# Editing a minibinder against D-fructose-6-phosphate amidotransferase

The target, D-fructose-6-phosphate amidotransferase from Alphaproteobacteria (possibly a single domain): MTMKPGYLLLDTVIDDPEGYEDYKAQVVPIVESFGGEYLIRGGDMTVEQDELWQPNRIVLLRFPSVAQAQAFLNSEAYAPIKAVRLANSRATAMVIEGL

The starting binder, 83 residues long: DTLLERILRAMLEQVRAALRIPYRMIRRLRAQLREIEERHGHHHHHNSPEARRIQRRIRFLRRIMNVLAGIYDALDDALIALQ

Co-folded model of the target and the binder:
Amino acid sequence: MTMKPGYLLLDTVIDDPEGYEDYKAQVVPIVESFGGEYLIRGGDMTVEQDELWQPNRIVLLRFPSVAQAQAFLNSEAYAPIKAVRLANSRATAMVIEGL
Amino acid sequence: DTLLERILRAMLEQVRAALRIPYRMIRRLRAQLREIEERHGHHHHHNSPEARRIQRRIRFLRRIMNVLAGIYDALDDALIALQ
Repeated sequence: MTMKPGYLLLDTVIDDPEGYEDYKAQVVPIVESFGGEYLIRGGDMTVEQDELWQPNRIVLLRFPSVAQAQAFLNSEAYAPIKAVRLANSRATAMVIEGL
Repeated sequence: DTLLERILRAMLEQVRAALRIPYRMIRRLRAQLREIEERHGHHHHHNSPEARRIQRRIRFLRRIMNVLAGIYDALDDALIALQ
């Protein structure tokens, strides 16, 4: 039985673009070290319907499992990088089990 | 939204705003460090006394950011538990 992937979805409002670029550069090797892959990283978006919220900038990461996504989020390596994200942006973030 | 939920959200906003201060200071210090490296002819491992002082200040500010991020996480966990 194949392990189901874990997705990390973020919708982000960038408050300080220069600082957010710092976050973007620093986080990639850490994501990769946990087996993560960017499927969407702020691509152009056509909003079909926004009754629940207005989406802003979507990031979608795929990890080998939910456990790996959670391990990334809880890692010592990510903690200081998360602080940079929090300083420069606001987000809704969630981990979702895939098919 | 309950009153407690509104209080927690306000506290989260204050902690996020507080994170901006040490982060902006770090960014300025990093710019100073780059200038020092340029003056010394790109000796990538050169650790002049001036550079070491700046690096110590950056490390201190990173510790402050880590404390603030921990507070943010605790407040966020509390907010999630109420929902």

## The site

The site centers on a helical stretch of the target, where Ala83, Val84, Leu86 and Ala87 form a nonpolar patch. Charged target residues lie around it, including Asp16, Asp22, Lys82 and Arg90.

From binder helix 1, Arg16, Leu19, Arg20 and Tyr23 meet the patch, while Arg24 and Arg27 pair with target Asp16. Binder helix 2 adds Met65, Ala69 and Tyr72 to the patch, and its Asp73 pairs with target Lys82. Below, residues belong to the binder unless marked as the target's.

All structures and binding changes here are computed predictions, not laboratory measurements. Each mutant is built from and compared with the working design, the best one so far.

## R16V and Y23P

With R16V and Y23P, predicted affinity decreases sharply. Arg16 lies against target Leu86 and Arg90, while Tyr23 covers target Val84 and Ala87 and hydrogen-bonds to target Asp22. The mutant cannot be placed reliably. Valine's shorter reach or proline's disruption of helix 1 could be responsible.

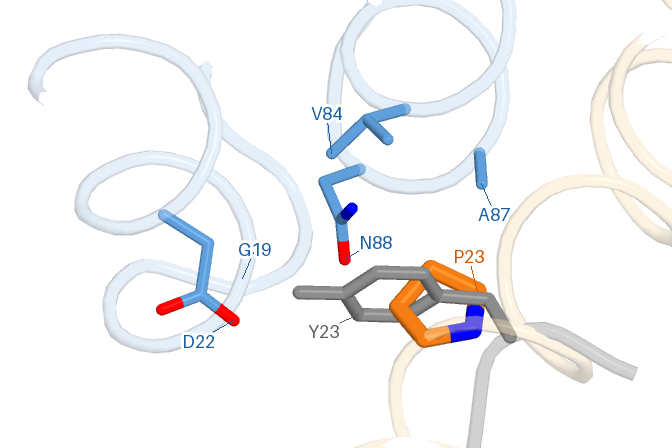
Y23P overlaid on the earlier pose near target Asp22, Val84 and Ala87, with the old side chain gray, the new one orange and target residues blue. In every panel, a dashed line is a polar contact in that particular model; the text counts only contacts that most of the models share.

## R52Q and A69V

R52Q with A69V comes out ahead in the prediction, and both are kept. Ala69 touches only target Ala83, whereas valine also reaches target Ala79 and Lys82. Its extra methyl groups plausibly fill spare room between the helices. Position 52 has no lasting target contact, although its edit may still contribute.

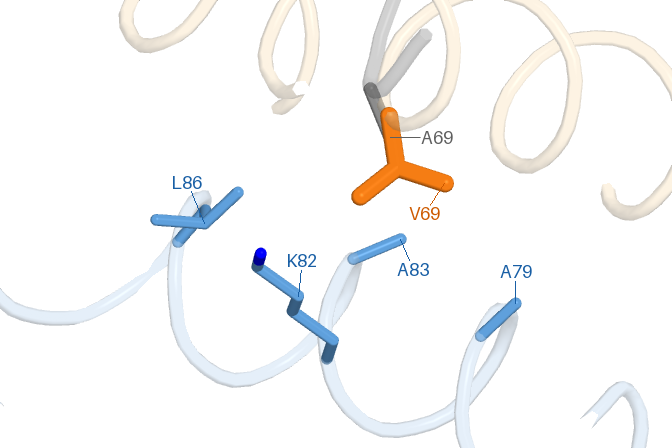
A69V beside target Ala79, Lys82, Ala83 and Leu86.

## N66V

N66V makes computed binding go up and joins the working design. Asn66, on helix 2, only grazes target Pro80, but valine settles against it. A nonpolar side chain probably suits the proline ring better than an amide, which is costly to remove from water. Elsewhere, Arg16 gains a hydrogen bond to the backbone of target Leu86.

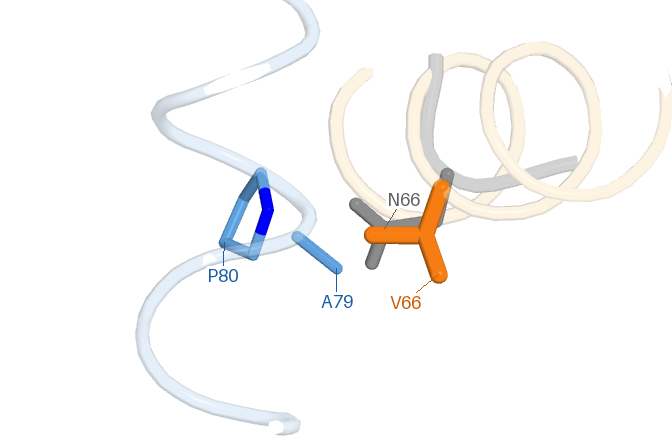
N66V beside target Ala79 and Pro80.

## L19F and I36L

The mutant carrying L19F and I36L is expected to be a much weaker binder. Phenylalanine meets target Ala83, Leu86 and Ala87 just as leucine does, and position 36 stays off the interface. However, Arg16 stops packing against target Leu86, Arg30 loses its salt bridge to target Asp22, and Val69 leaves target Ala79. The larger ring may wedge the surfaces apart.

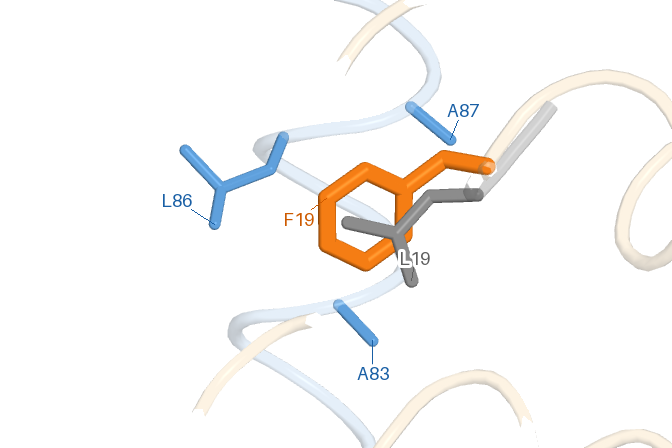
L19F against target Ala83, Leu86 and Ala87.

## R16W and R20W

Together, R16W and R20W are predicted to be very damaging. Both arginines hydrogen-bond to the target backbone, Arg16 at target Leu86 and Ser89, and Arg20 at target Ala87. No dependable complex emerges for the mutant. Rigid indole rings probably cannot reach the carbonyls that flexible arginines can.

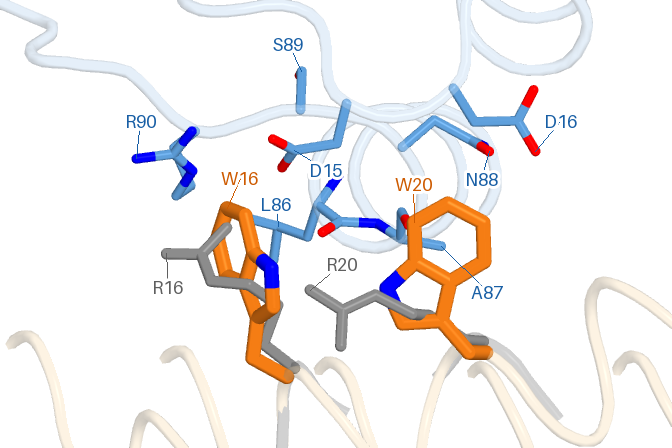
R16W and R20W overlaid on the earlier pose near target Leu86, Ala87 and Ser89.

## L19Y and D73F

Computed binding goes down steeply with L19Y and D73F. Leu19 sits on the nonpolar patch, where tyrosine may be too bulky, and phenylalanine cannot reproduce the salt bridge from Asp73 to target Lys82. The mutant's placement is uncertain, and either edit could account for the loss.

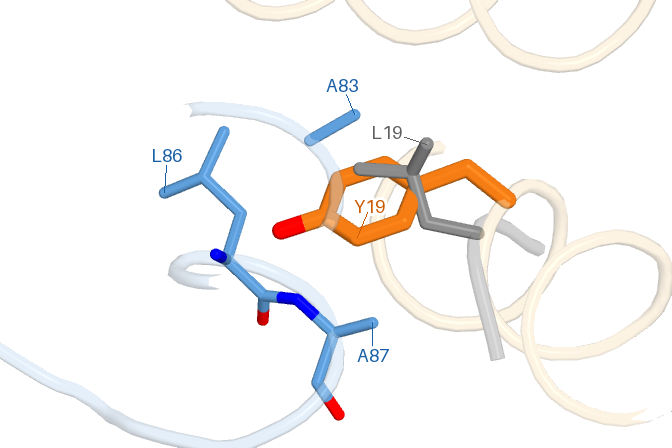
L19Y overlaid on the earlier pose near target Ala83, Leu86 and Ala87.

## R16V and V69F

R16V with V69F falls far behind in the prediction. A valine side chain cannot make the hydrogen bonds of Arg16, and phenylalanine may overfill the space that Val69 occupies against target Ala79, Lys82 and Ala83. Without a trustworthy mutant structure, these remain inferences.

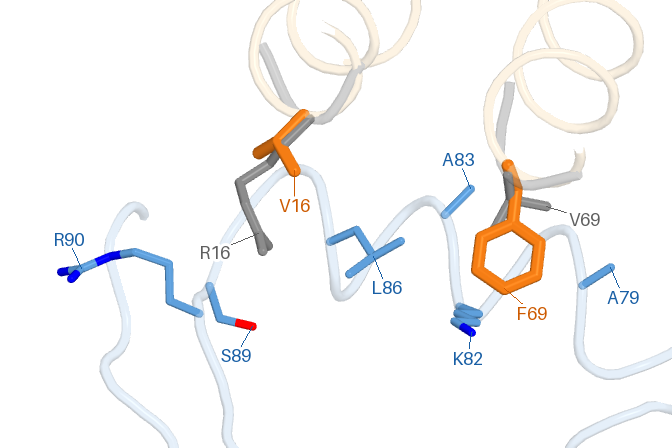
V69F and R16V overlaid on the earlier pose near target Lys82, Ala83, Leu86 and Ser89.

## V69F and Y72K

Pairing V69F with Y72K greatly decreases predicted affinity. The binding arrangement is again unresolved, this time with Arg16 intact. Besides possible crowding at position 69, a flexible, charged lysine seems a poor substitute for the Tyr72 ring that covers target Leu86.

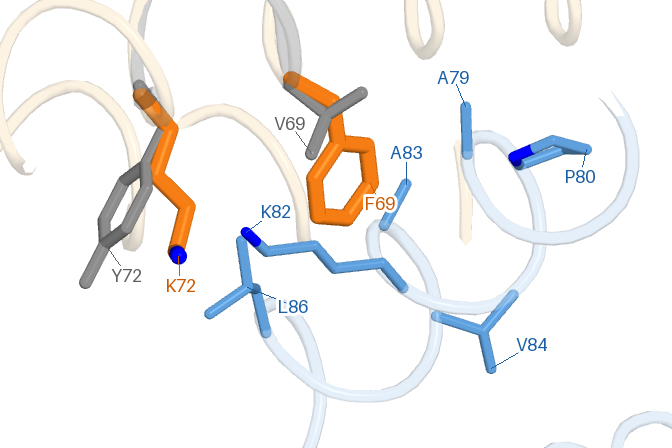
V69F and Y72K overlaid on the earlier pose near target Lys82, Ala83 and Leu86.

## Y23V, R30Q and V69K

Y23V, R30Q and V69K send computed binding far down. Val23 still touches target Val84 and Ala87 but no longer reaches target Gly19, Asp22 or Asn88. Gln30 gives up the salt bridge to target Asp22, and Lys69 loses target Ala83 while bringing a positive charge beside target Lys82. Any of these changes could matter.

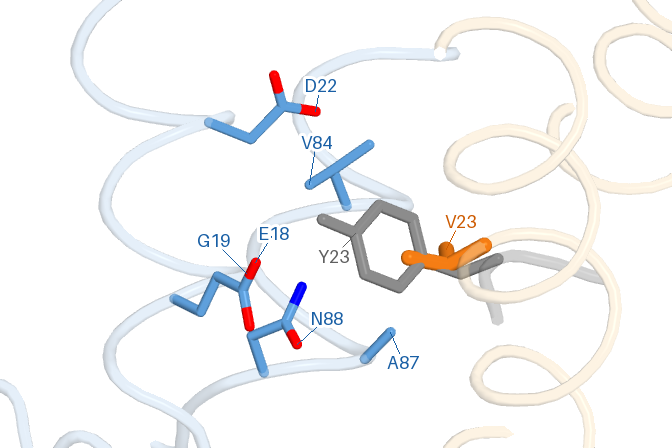
Y23V among target Gly19, Asp22, Val84, Ala87 and Asn88.

## Y72M

Y72M alone is predicted to be highly damaging. Methionine still touches target Leu86, but Val69 trades target Ala79 for that same leucine, and Arg16 no longer packs against it. The broad tyrosine ring may support the surrounding fit in a way that a thin, flexible chain cannot. Keeping a contact does not guarantee keeping its value.

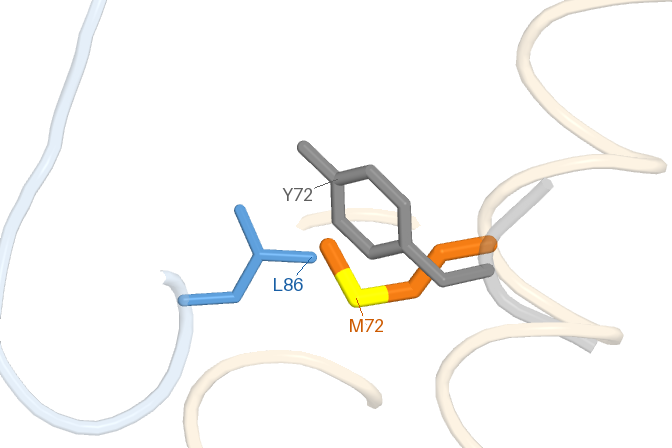
Y72M beside target Leu86.

## R16Y and R20M

A much weaker binder is expected from R16Y and R20M. The mutant has no reliable position on the target. Methionine's side chain cannot donate a hydrogen bond, and tyrosine offers only a hydroxyl, so the arginines' hold on the target backbone is probably lost.

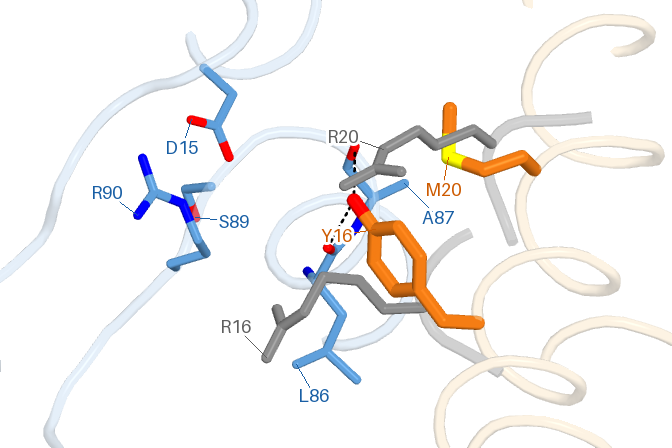
R16Y and R20M overlaid on the earlier pose near target Leu86, Ala87 and Ser89.

## D1M, Y23N and F60A

Predicted affinity decreases with D1M, Y23N and F60A. Of the tyrosine's partners, Asn23 retains only target Ala87, and it forms no replacement hydrogen bond. Arg16 loses its packing against target Leu86, and Arg30 its salt bridge to target Asp22. These losses may explain the decline, though positions 1 and 60 could act from outside the interface.

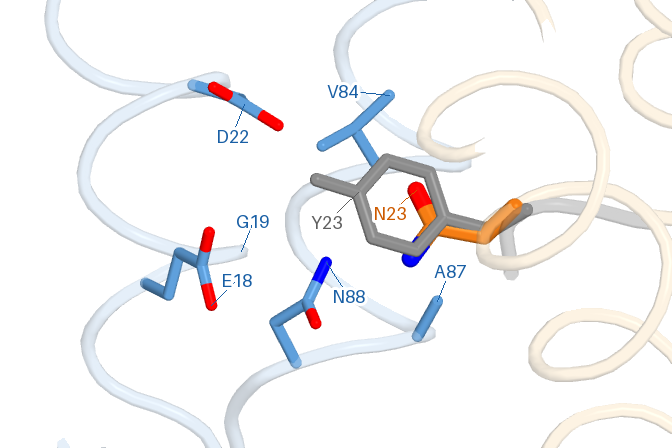
Y23N near target Asp22, Val84, Ala87 and Asn88.

## Y23D and I26V

Y23D with I26V is predicted to be advantageous, and both carry forward. Asp23 touches target Ala87 and hydrogen-bonds to target Asn88, while position 26 makes no persistent contact. A carboxylate is a good acceptor for an amide, which may distinguish aspartate from the other replacements. Still, most of the tyrosine's contacts disappear, as does packing of Arg16 on target Leu86 and Val69 on target Ala79, so the contacts explain the gain only partly.

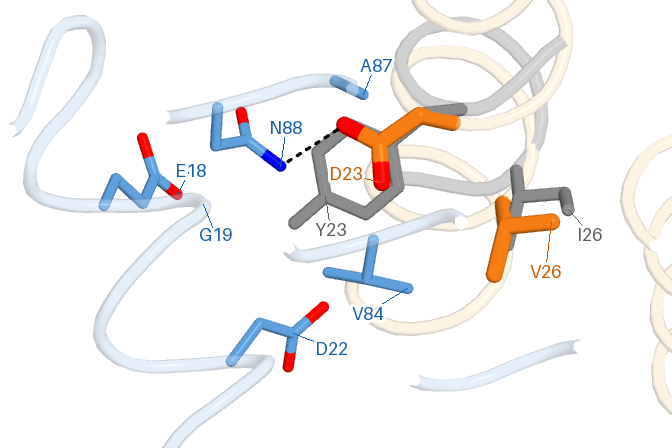
Y23D and I26V with target Asp22, Ala87 and Asn88.

## M11Q, Q55E and F60P

With M11Q, Q55E and F60P, predicted affinity increases, and this mutant becomes the working design. None of these positions steadily touches the target before or after, although Arg30 now rests against target Gln26. Proline might bend helix 2, but the contacts offer no clear explanation.

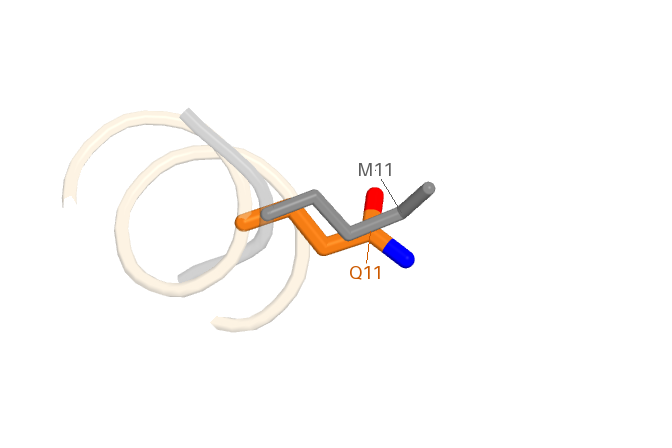
M11Q, with no target residue close enough to draw.

## M65W and Y72W

M65W with Y72W comes out far behind in the prediction. Met65 lies on target Ala83 and Val84, and Tyr72 on target Leu86. The mutant yields no credible complex, perhaps because the tryptophans are too large to let helix 2 lie close.

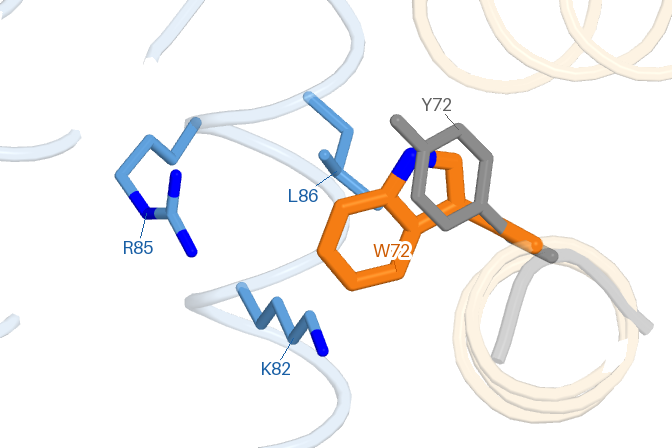
Y72W overlaid on the earlier pose near target Lys82, Arg85 and Leu86.

## H46D, S48I and D76Q

H46D, S48I and D76Q are predicted to be tolerated, leaving computed binding about the same, and are not kept. Loop positions 46 and 48 and helix 2 position 76 have no regular target partner in either form, which fits the neutral result.

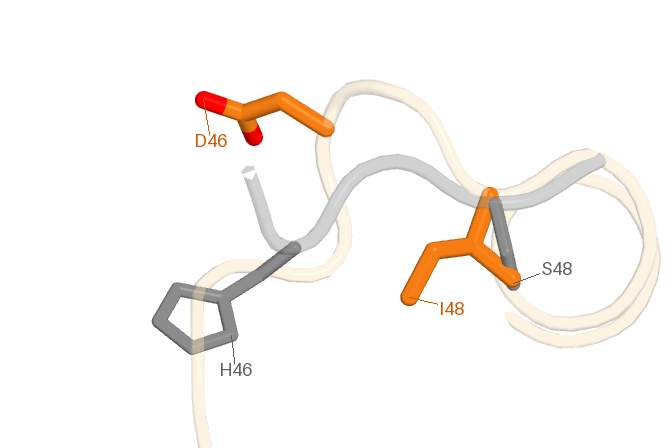
H46D and S48I, with the old binder overlaid on the new pose and no target residue close enough to draw.

## The resulting design

The best design carries M11Q, Y23D, I26V, R52Q, Q55E, F60P, N66V and A69V. It is expected to bind far more strongly than the starting binder, and its interface is predicted with confidence.

Its sequence: DTLLERILRAQLEQVRAALRIPDRMVRRLRAQLREIEERHGHHHHHNSPEAQRIERRIRPLRRIMVVLVGIYDALDDALIALQ

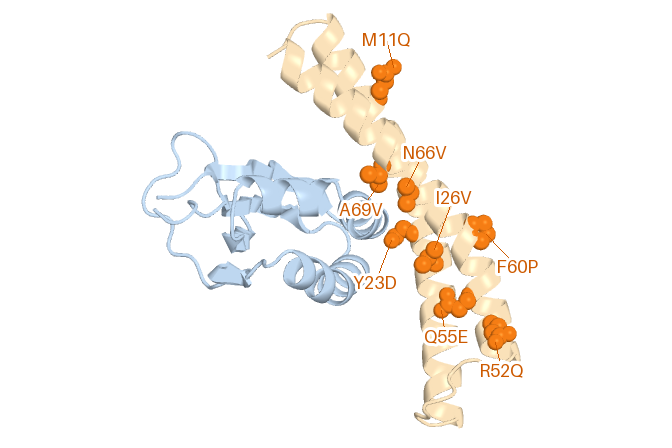
The whole final complex, with the target pale blue, the binder pale orange and side chains that differ from the start as orange spheres.

## What this target wants

The predictions favor closely fitted nonpolar side chains along the target helix. Valine suits position 66, against target Ala79 and Pro80, and probably position 69, against target Lys82 and Ala83. Leu19 and Met65 cover the central patch, and Tyr72 covers target Leu86. Only the preferences at positions 66 and 72 rest on single edits.

Around this core, the favored design supplies polar partners. Arg16 and Arg20 donate hydrogen bonds to the target backbone, and the short Asp23 bonds to target Asn88. Arg27, Arg30 and Asp73 pair with target Asp16, Asp22 and Lys82, respectively, while Arg62 hydrogen-bonds to target Gln26.

The predictions disfavor methionine at position 72. With less certainty, because the edits come in combinations, they also argue against replacing Arg16 or Arg20, putting aromatic rings at 19, 65, 69 or 73, placing lysine at 69 or 72, enlarging 72 to tryptophan, or using proline, valine or asparagine at 23.